The target is nitrogen regulation protein NR(II) from Enterobacterales, a sensor kinase, and the sequence shown may cover only one domain. The site is a largely hydrophobic face of β-strands, bordered by loops and a short stretch of helix.

Target sequence: MATGTQPDAGQILNSLINSILLVDDELAVHYANPAAQQLLAQSARKLFGTPLPELLSYFSLNIGLMRESLEAGQGFTDNEVTLVIDGRSHILSLTAQRLPDNFILLEMARWITSAA

Starting binder, a 93-residue minibinder: SEEELLEELVEDMEELMDLVEDFIENIDEYDLEEKFEVADEFFEDFFEIIRKYNRNEGLKKLLSKEEWEEFSAYLIALLKKYNELLEEEEREQ

Here is the predicted structure of the unmutated complex.
């Protein structure tokens, strides 16, 4: 009997909000949306001013390559970024873009790690 | 059509900029918790528009650099106000 074993589309649908960070040139966090606060397991107040790499035990992002792309006036995308927080591994799609006043918008999406 | 999508995007951008400007100009009419809640909603609206822009190469070519920079400057203005609110919250503790 295969009926009723399919996941509820409303529960799995892309209702997950992407994790978003606004960081400065030092990668210090200036804004983290609720999803990012949950991912990083820290409140907005604790995150504010903290360099992003200090929050992670592992971060596969090639920061140098990202900076080169942004300095060239381009966006940056890495579709398989791995990060580890409190022993939990996450595989995410990450995009970065330059904003005024040398801020960087980071957006991370979990679509690569399909929902069960 | 791409022209219809552009018109919709520009209208959404303009509406958001107006609302954010009004929020910032009238910030003292909100209590601190409301300020954070409203700011979070505006940030999500900015990010939704940015996602639409980033995922449609036609829109990137059609939208002027000046329009995008103006929109982005409103996001940064909101961010600066948000950081002021975080510092204000710390002082009240």
């Amino acid at each position: 009997m295969a009926t009723g074993t399919q996941p509820d589309a409303g529960q799995i649908l892309n209702s997950l909000i992407n994790s978003i960070l606004l960081v400065d040139d030092e990668l210090a966090v200036h804004y983290a949306n609720p999803a990012a606060q949950q991912l990083l397991a820290q409140s907005a107040r604790k995150l504010f001013g903290t360099p992003l790499p200090e929050l992670l035990s592992y971060f596969s992002l090639n920061i140098g390559l990202m900076r080169e792309s942004l300095e060239a006036g381009q966006g940056f995308t890495d579709n398989e970024v791995t990060l580890v927080i409190d022993g939990r591994s996450h595989i995410l799609s990450l995009t970065a873009q330059r904003l005024p006043d040398n801020f960087i918008l980071l957006e991370m999406a979990r679509w690569i790690t399909s929902a069960a | 059509s791409e022209e219809e999508l552009l018109e919709e995007l520009v209208e959404d951008m303009e509406e958001l900029m107006d609302l954010v400007e009004d929020f910032i100009e009238n910030i003292d009419e909100y209590d601190l918790e409301e300020k954070f809640e409203v700011a979070d909603e505006f940030f999500e609206d900015f990010f939704e528009i940015i996602r639409k822009y980033n995922r449609n190469e036609g829109l990137k070519k059609l939208l002027s650099k000046e329009e995008w920079e103006e929109f982005s400057a409103y996001l940064i203005a909101l961010l600066k106000k948000y950081n002021e609110l975080l510092e204000e919250e710390e002082r009240e503790q």

Helices 2 and 4 of the binder lie across target I20, L22, H30, Y31, L99, F103 and L105, with target R45, F48, Q97, P100, D101 and E107 around them. All structures and outcomes here are computed, and none has been confirmed by experiment. Each design mutates the best binder so far, called the template, and is compared with it.

## Design 1: I50L and L79I

When I50L and L79I are introduced into the template, predicted binding declines. In helix 2, residue 50 trades target L105 for L99. In helix 4, L79 lies against target L22, H30, Y31 and F103, whereas isoleucine keeps only L22 and F103. Either mutation could be responsible.

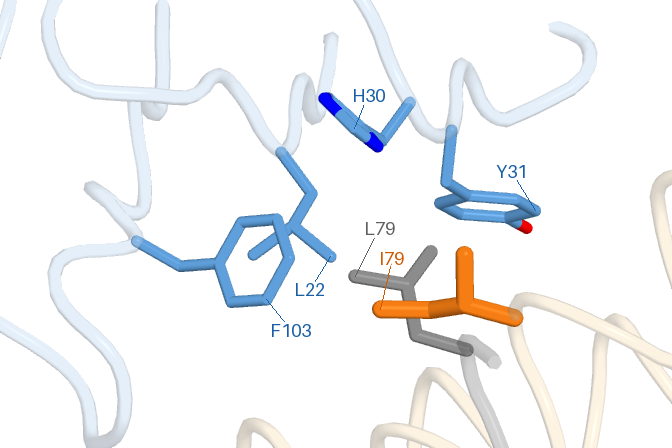
L79I beside target L22, H30, Y31 and F103, with the old side chain gray, the new one orange and target residues blue. Only one of the repeated predictions is pictured each time, with dashes for its possible hydrogen bonds; a bond that most other predictions lack is treated as absent in the text.

## Design 2: F43Y

Swapping in F43Y is expected to leave a much weaker binder. F43, in helix 2, rests against target L22 and Y31. With tyrosine, the binder cannot be placed reliably, so its new contacts are unknown. The added hydroxyl may be hard to accommodate in this hydrophobic spot.

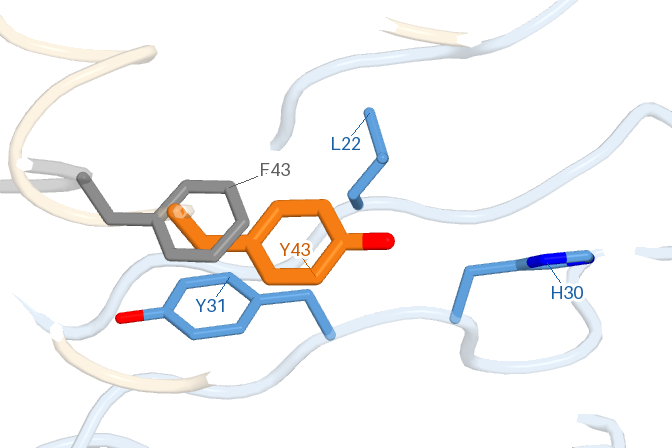
F43Y with target L22, H30 and Y31.

## Design 3: F43I

The F43I variant is predicted to bind far less tightly than the template. Isoleucine keeps target Y31 but misses L22. Binder L79 also loses target H30 and F103, and binder I76 loses target D101. The phenyl ring thus seems to help seat helix 4 as well as its own helix.

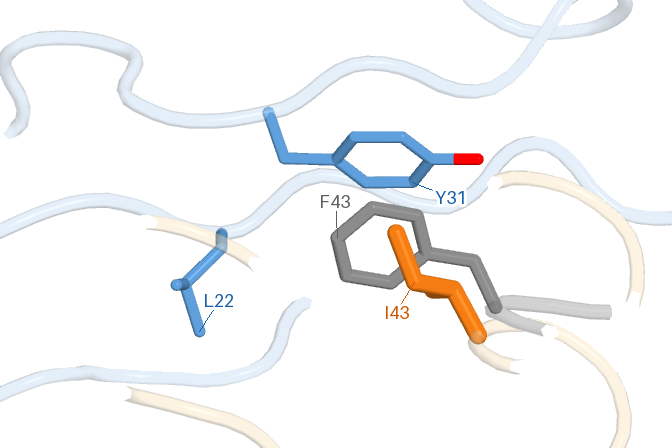
F43I with target L22 and Y31.

## Design 4: F43L and F47I

With F43L and F47I, the modelled hold on the target is much looser. L43 reaches only target Y31. F47, a turn along helix 2, spans target I20, L22, Y31 and L105, while I47 retains just I20. Binder D40 loses its hydrogen bond to target Y31, and binder L79 leaves target H30 and F103. Removing both rings probably underfills the interface, though their shares cannot be separated.

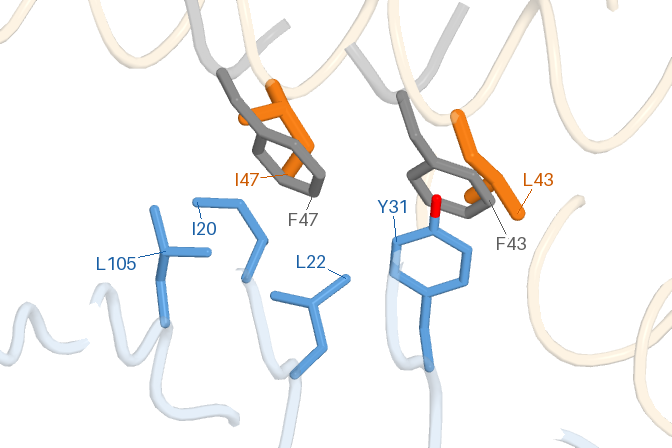
F43L and F47I with target I20, L22, Y31 and L105.

## Design 5: F43I and N54Q

Relative to the template, F43I with N54Q seems to strongly disfavor complex formation in the prediction. I43 again meets only target Y31, and binder L79 again loses target H30 and F103. N54, in helix 2, hydrogen-bonds to target Q97, which the longer glutamine only grazes. F43I is already very costly alone, so little can be said about N54Q.

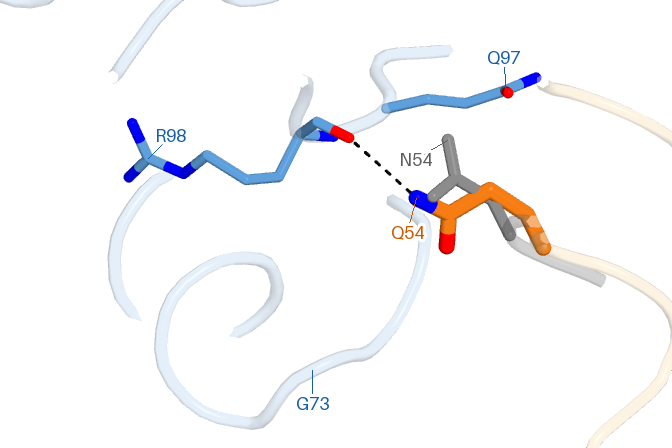
N54Q near target G73, Q97 and R98, with the old binder laid onto the new pose.

## Design 6: F43L and K80R

When F43L and K80R enter the template, predicted binding drops sharply. L43 misses target L22, and binder L79 parts from target H30 and F103. In helix 4, arginine keeps the charge of K80 but not its salt bridge to target D101. Binder N54 gains packing with target Q97. The recurring pattern points to residue 43, although K80R may contribute.

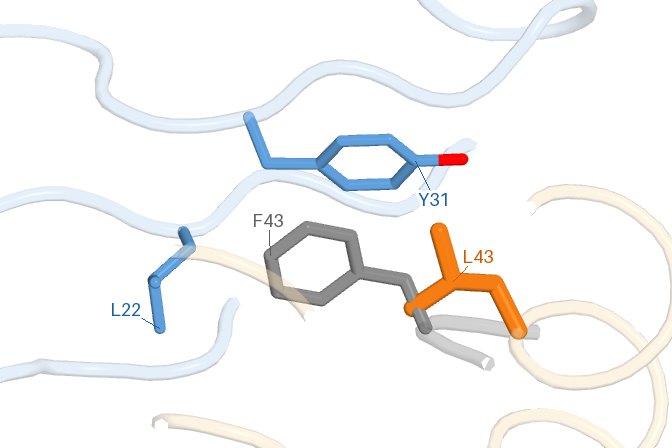
F43L with target L22 and Y31.

## Design 7: F47L

Swapping in F47L leaves an about equally good binder, as modelled. Leucine keeps target I20 and L105 and gives up L22 and Y31, while binder L75 picks up target L99. A sizeable hydrophobic side chain appears sufficient here, even without a ring. The template keeps F47.

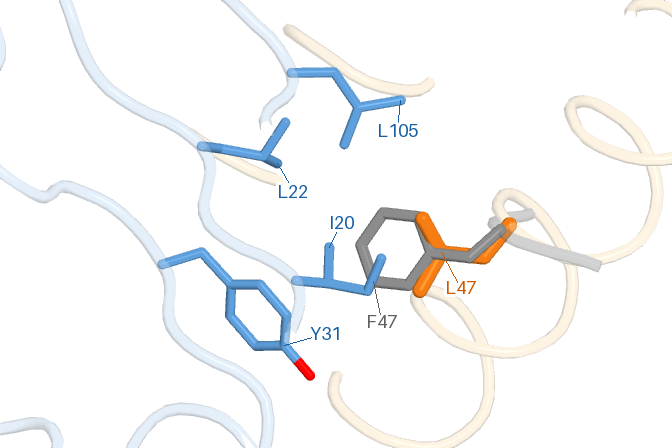
F47L with target I20, L22, Y31 and L105.

## Design 8: N83L

The N83L variant is computed to bind less tightly than the template. N83, in helix 4, hydrogen-bonds to target H30 and leans against target F48. Leucine touches both, but has no amide with which to bond. The lost polar link is the likely cost.

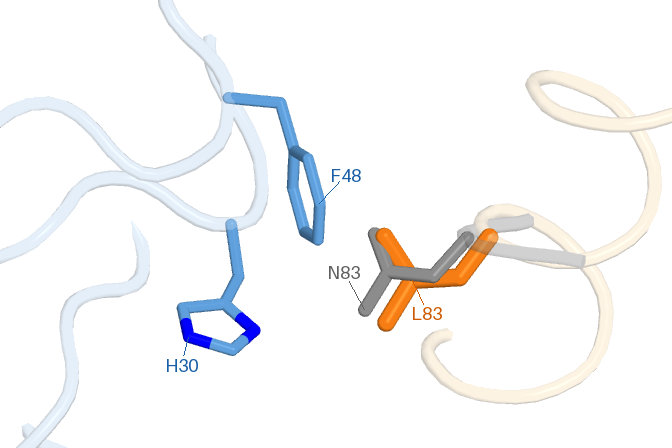
N83L with target H30 and F48.

## Design 9: L79K

Judged against the template, the predicted hold of L79K is far looser. Lysine still lies along target L22, H30 and F103 and adds a hydrogen bond to H30, but it loses Y31, and binder I76 loses target D101. That bond probably cannot repay putting a charge among hydrophobic side chains.

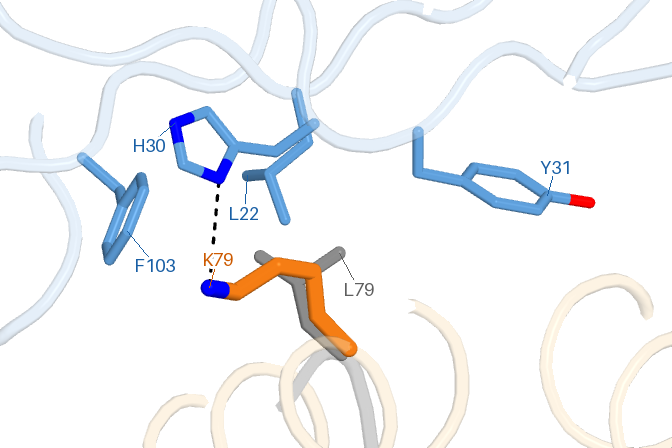
L79K with target L22, H30, Y31 and F103.

## Design 10: Y82F

Y82F is predicted to strongly disfavor complex formation. Y82, in helix 4, sits against target Y31. With phenylalanine, the binder adopts another pose and residue 82 has no consistent target partner. Only a hydroxyl is removed, and the contacts do not show why it matters so much.

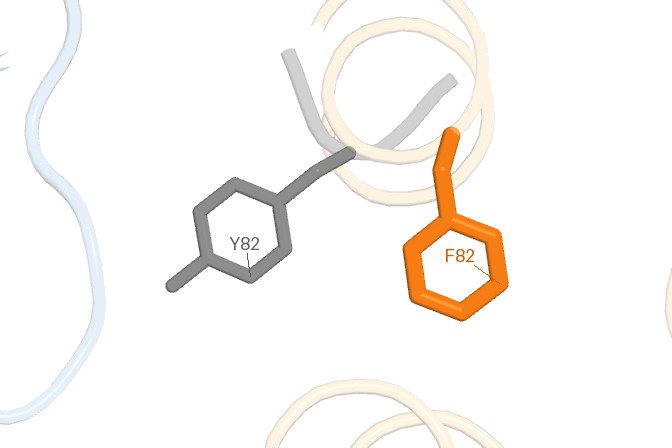
Y82F, with the old binder laid onto the new pose and no target residue near enough to draw.

## Design 11: E48R and E87W

When E48R and E87W are introduced, predicted binding improves. Binder residue 48, in helix 2, has no lasting target contact as either glutamate or arginine. In helix 4, E87 only brushes target F48, whereas tryptophan settles against it. Pairing these aromatic rings is a plausible gain, but the mutations also remove negative charge, and neither is tried alone. Both are carried into the new template.

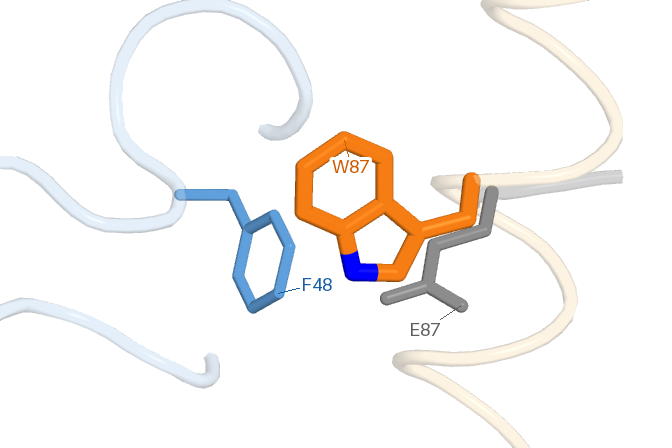
E87W with target F48.

## Design 12: L79I

Swapping in L79I alone is expected to give a much weaker binder. In this template L79 contacts target L22, H30 and F103, and isoleucine keeps only L22. Binder F43 loses target L22 and binder I76 loses target L99 and P100, although binder L86 gains target A44. Branching next to the backbone seems to give the wrong shape, which may also explain part of design 1.

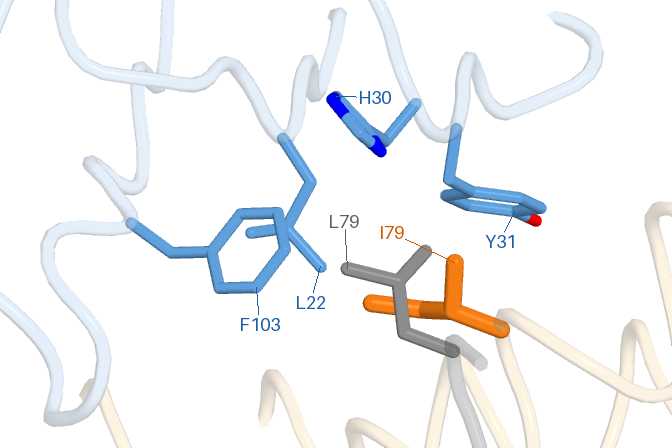
L79I with target L22, H30, Y31 and F103.

## Design 13: R51M and L86P

The variant with R51M and L86P is predicted to bind about as tightly as the template. In helix 2, the salt bridge from R51 to target E107 gives way to simple packing by methionine. In helix 4, proline drops the contact of L86 with target F48. Binder W87 moves from target F48 to R45, and binder F43 loses target L22. Neither original side chain looks essential, and proline may be tolerated because it is near the helix end. The template is unchanged.

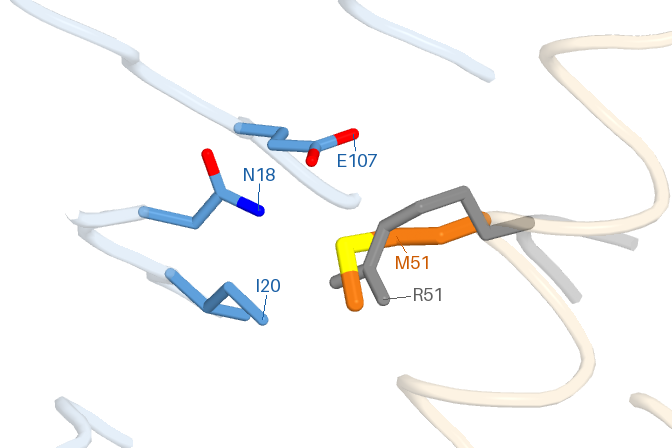
R51M with target N18, I20 and E107.

## Design 14: L79F

With L79F, the computed hold on the target is much looser. Phenylalanine meets the same target residues as leucine, L22, H30 and F103. However, binder F43 and F47 both lose target L22, while binder R51 adds packing with target E107. The larger ring may wedge its neighbors away from the strands.

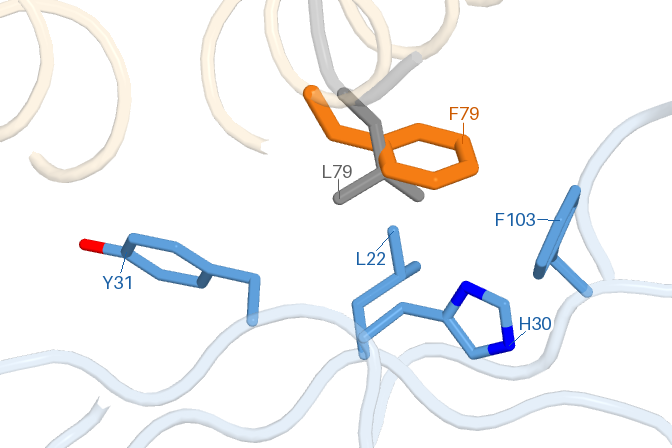
L79F with target L22, H30, Y31 and F103.

## Design 15: I76S

Relative to the template, I76S appears in the prediction to disfavor complex formation. I76, in helix 4, nestles against target L99, P100, D101 and F103, and serine replaces all this with a hydrogen bond to D101. Binder K80 loses its salt bridge to D101, and binder F43 and F47 lose target L22. Binder I50, R51 and N54 gain packing with target L99, E107 and Q97, respectively. Serine is probably too small and polar to anchor this loop.

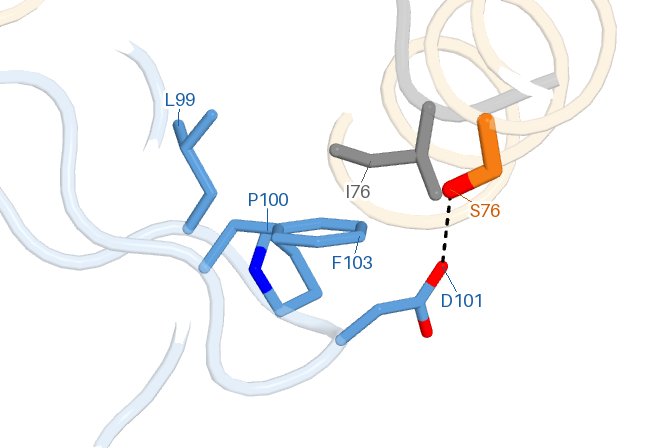
I76S with target L99, P100, D101 and F103.

## Design 16: I76V

When I76V is introduced, predicted binding improves. Valine retains target P100, D101 and F103, and the contact with target L99 passes to binder L75. Being one carbon smaller but still hydrophobic, valine may let helix 4 settle more comfortably against the loop. V76 joins R48 and W87 in the template.

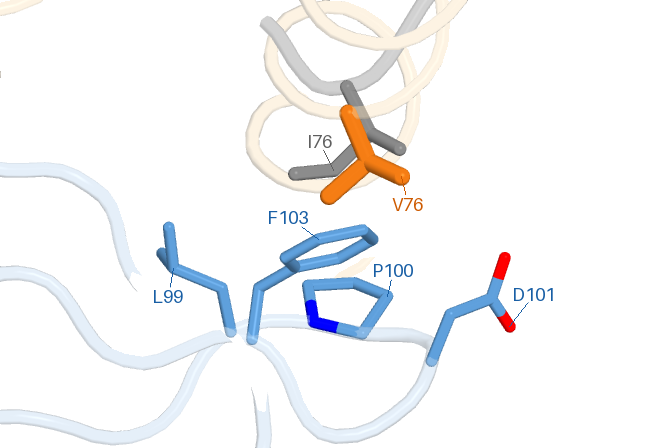
I76V with target L99, P100, D101 and F103.

## Design 17: F47K and I50K

Swapping in F47K and I50K is expected to leave a far weaker binder. F47 covers target I20, L22, Y31 and L105, and I50 adds to the cover of L105. With lysine at both positions, no dependable arrangement of the complex emerges. Burying charges on this hydrophobic patch is the likely problem, though neither mutation can be singled out.

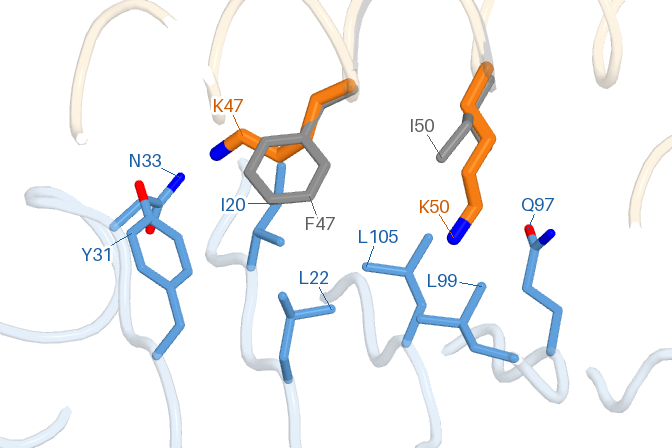
F47K and I50K laid onto the earlier design's pose, with target I20, L22, Y31, N33, Q97, L99 and L105.

## Design 18: L75F

The L75F variant is modelled as binding much less tightly than the template. L75, in helix 4, contacts target L99, and phenylalanine extends to L22 as well. Meanwhile, binder F43 and F47 lose target L22, and binder V76 loses target P100. As with L79F, extra bulk seems to displace existing packing.

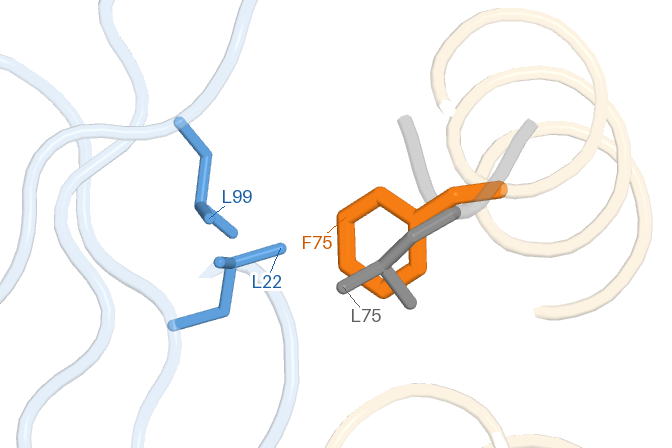
L75F with target L22 and L99.

## Design 19: E69Q

Judged against the template, the predicted hold of E69Q is looser. Residue 69, in helix 4, only skims target P100 with or without its charge. Farther along, binder N83 loses a hydrogen bond to the backbone of target H30. The local contacts do not explain the decline, and E69 stays.

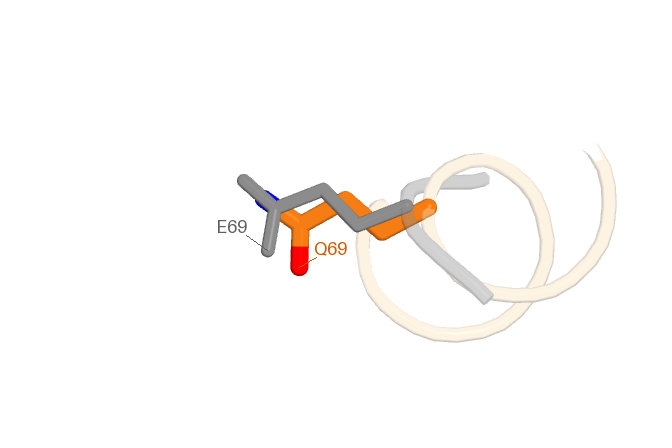
E69Q, with no target residue near enough to draw.

## What the target wants

The best binder overall is design 16, which carries E48R, I76V and E87W. It is predicted to bind far better than the starting binder, and its interface is modelled with confidence.

Final sequence: SEEELLEELVEDMEELMDLVEDFIENIDEYDLEEKFEVADEFFEDFFRIIRKYNRNEGLKKLLSKEEWEEFSAYLVALLKKYNELLWEEEREQ

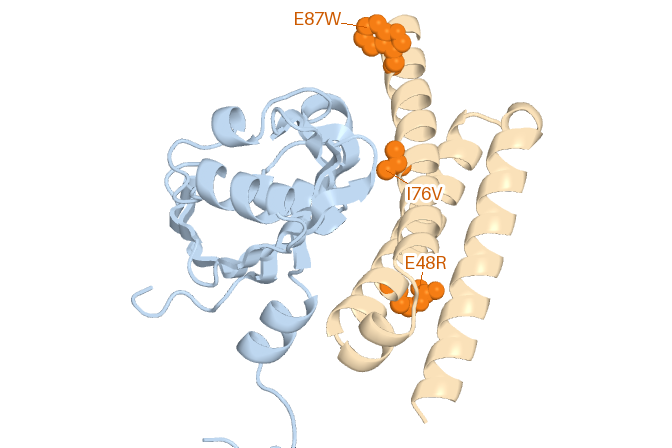
The final complex, with the target pale blue, the binder pale orange and side chains that differ from the start as orange spheres.

The predictions favor a closely fitted hydrophobic core over target L22 and its neighbors. Binder position 43 wants phenylalanine and position 79 wants leucine, since every replacement tried at either comes with a loss. Position 47 accepts phenylalanine or leucine. Against the target's L99 to F103 stretch, binder position 76 does best with valine, and position 75 prefers leucine to phenylalanine.

Toward the edge, the predictions favor binder Y82 against target Y31, N83 hydrogen-bonded to target H30, and glutamate at binder position 69. R48 and W87 help as a pair, although the contact of W87 with target F48 is not retained in the final model. Binder R51 and L86 appear replaceable. The polar links from binder N54 to target Q97 and from binder K80 to target D101 persist, but their individual value is untested.

The changes to avoid, by these predictions, are lysines in the core, extra bulk at binder positions 75 and 79, and trading hydrophobic packing for a hydrogen bond. Even adding or removing a hydroxyl can be costly, as F43Y and Y82F suggest.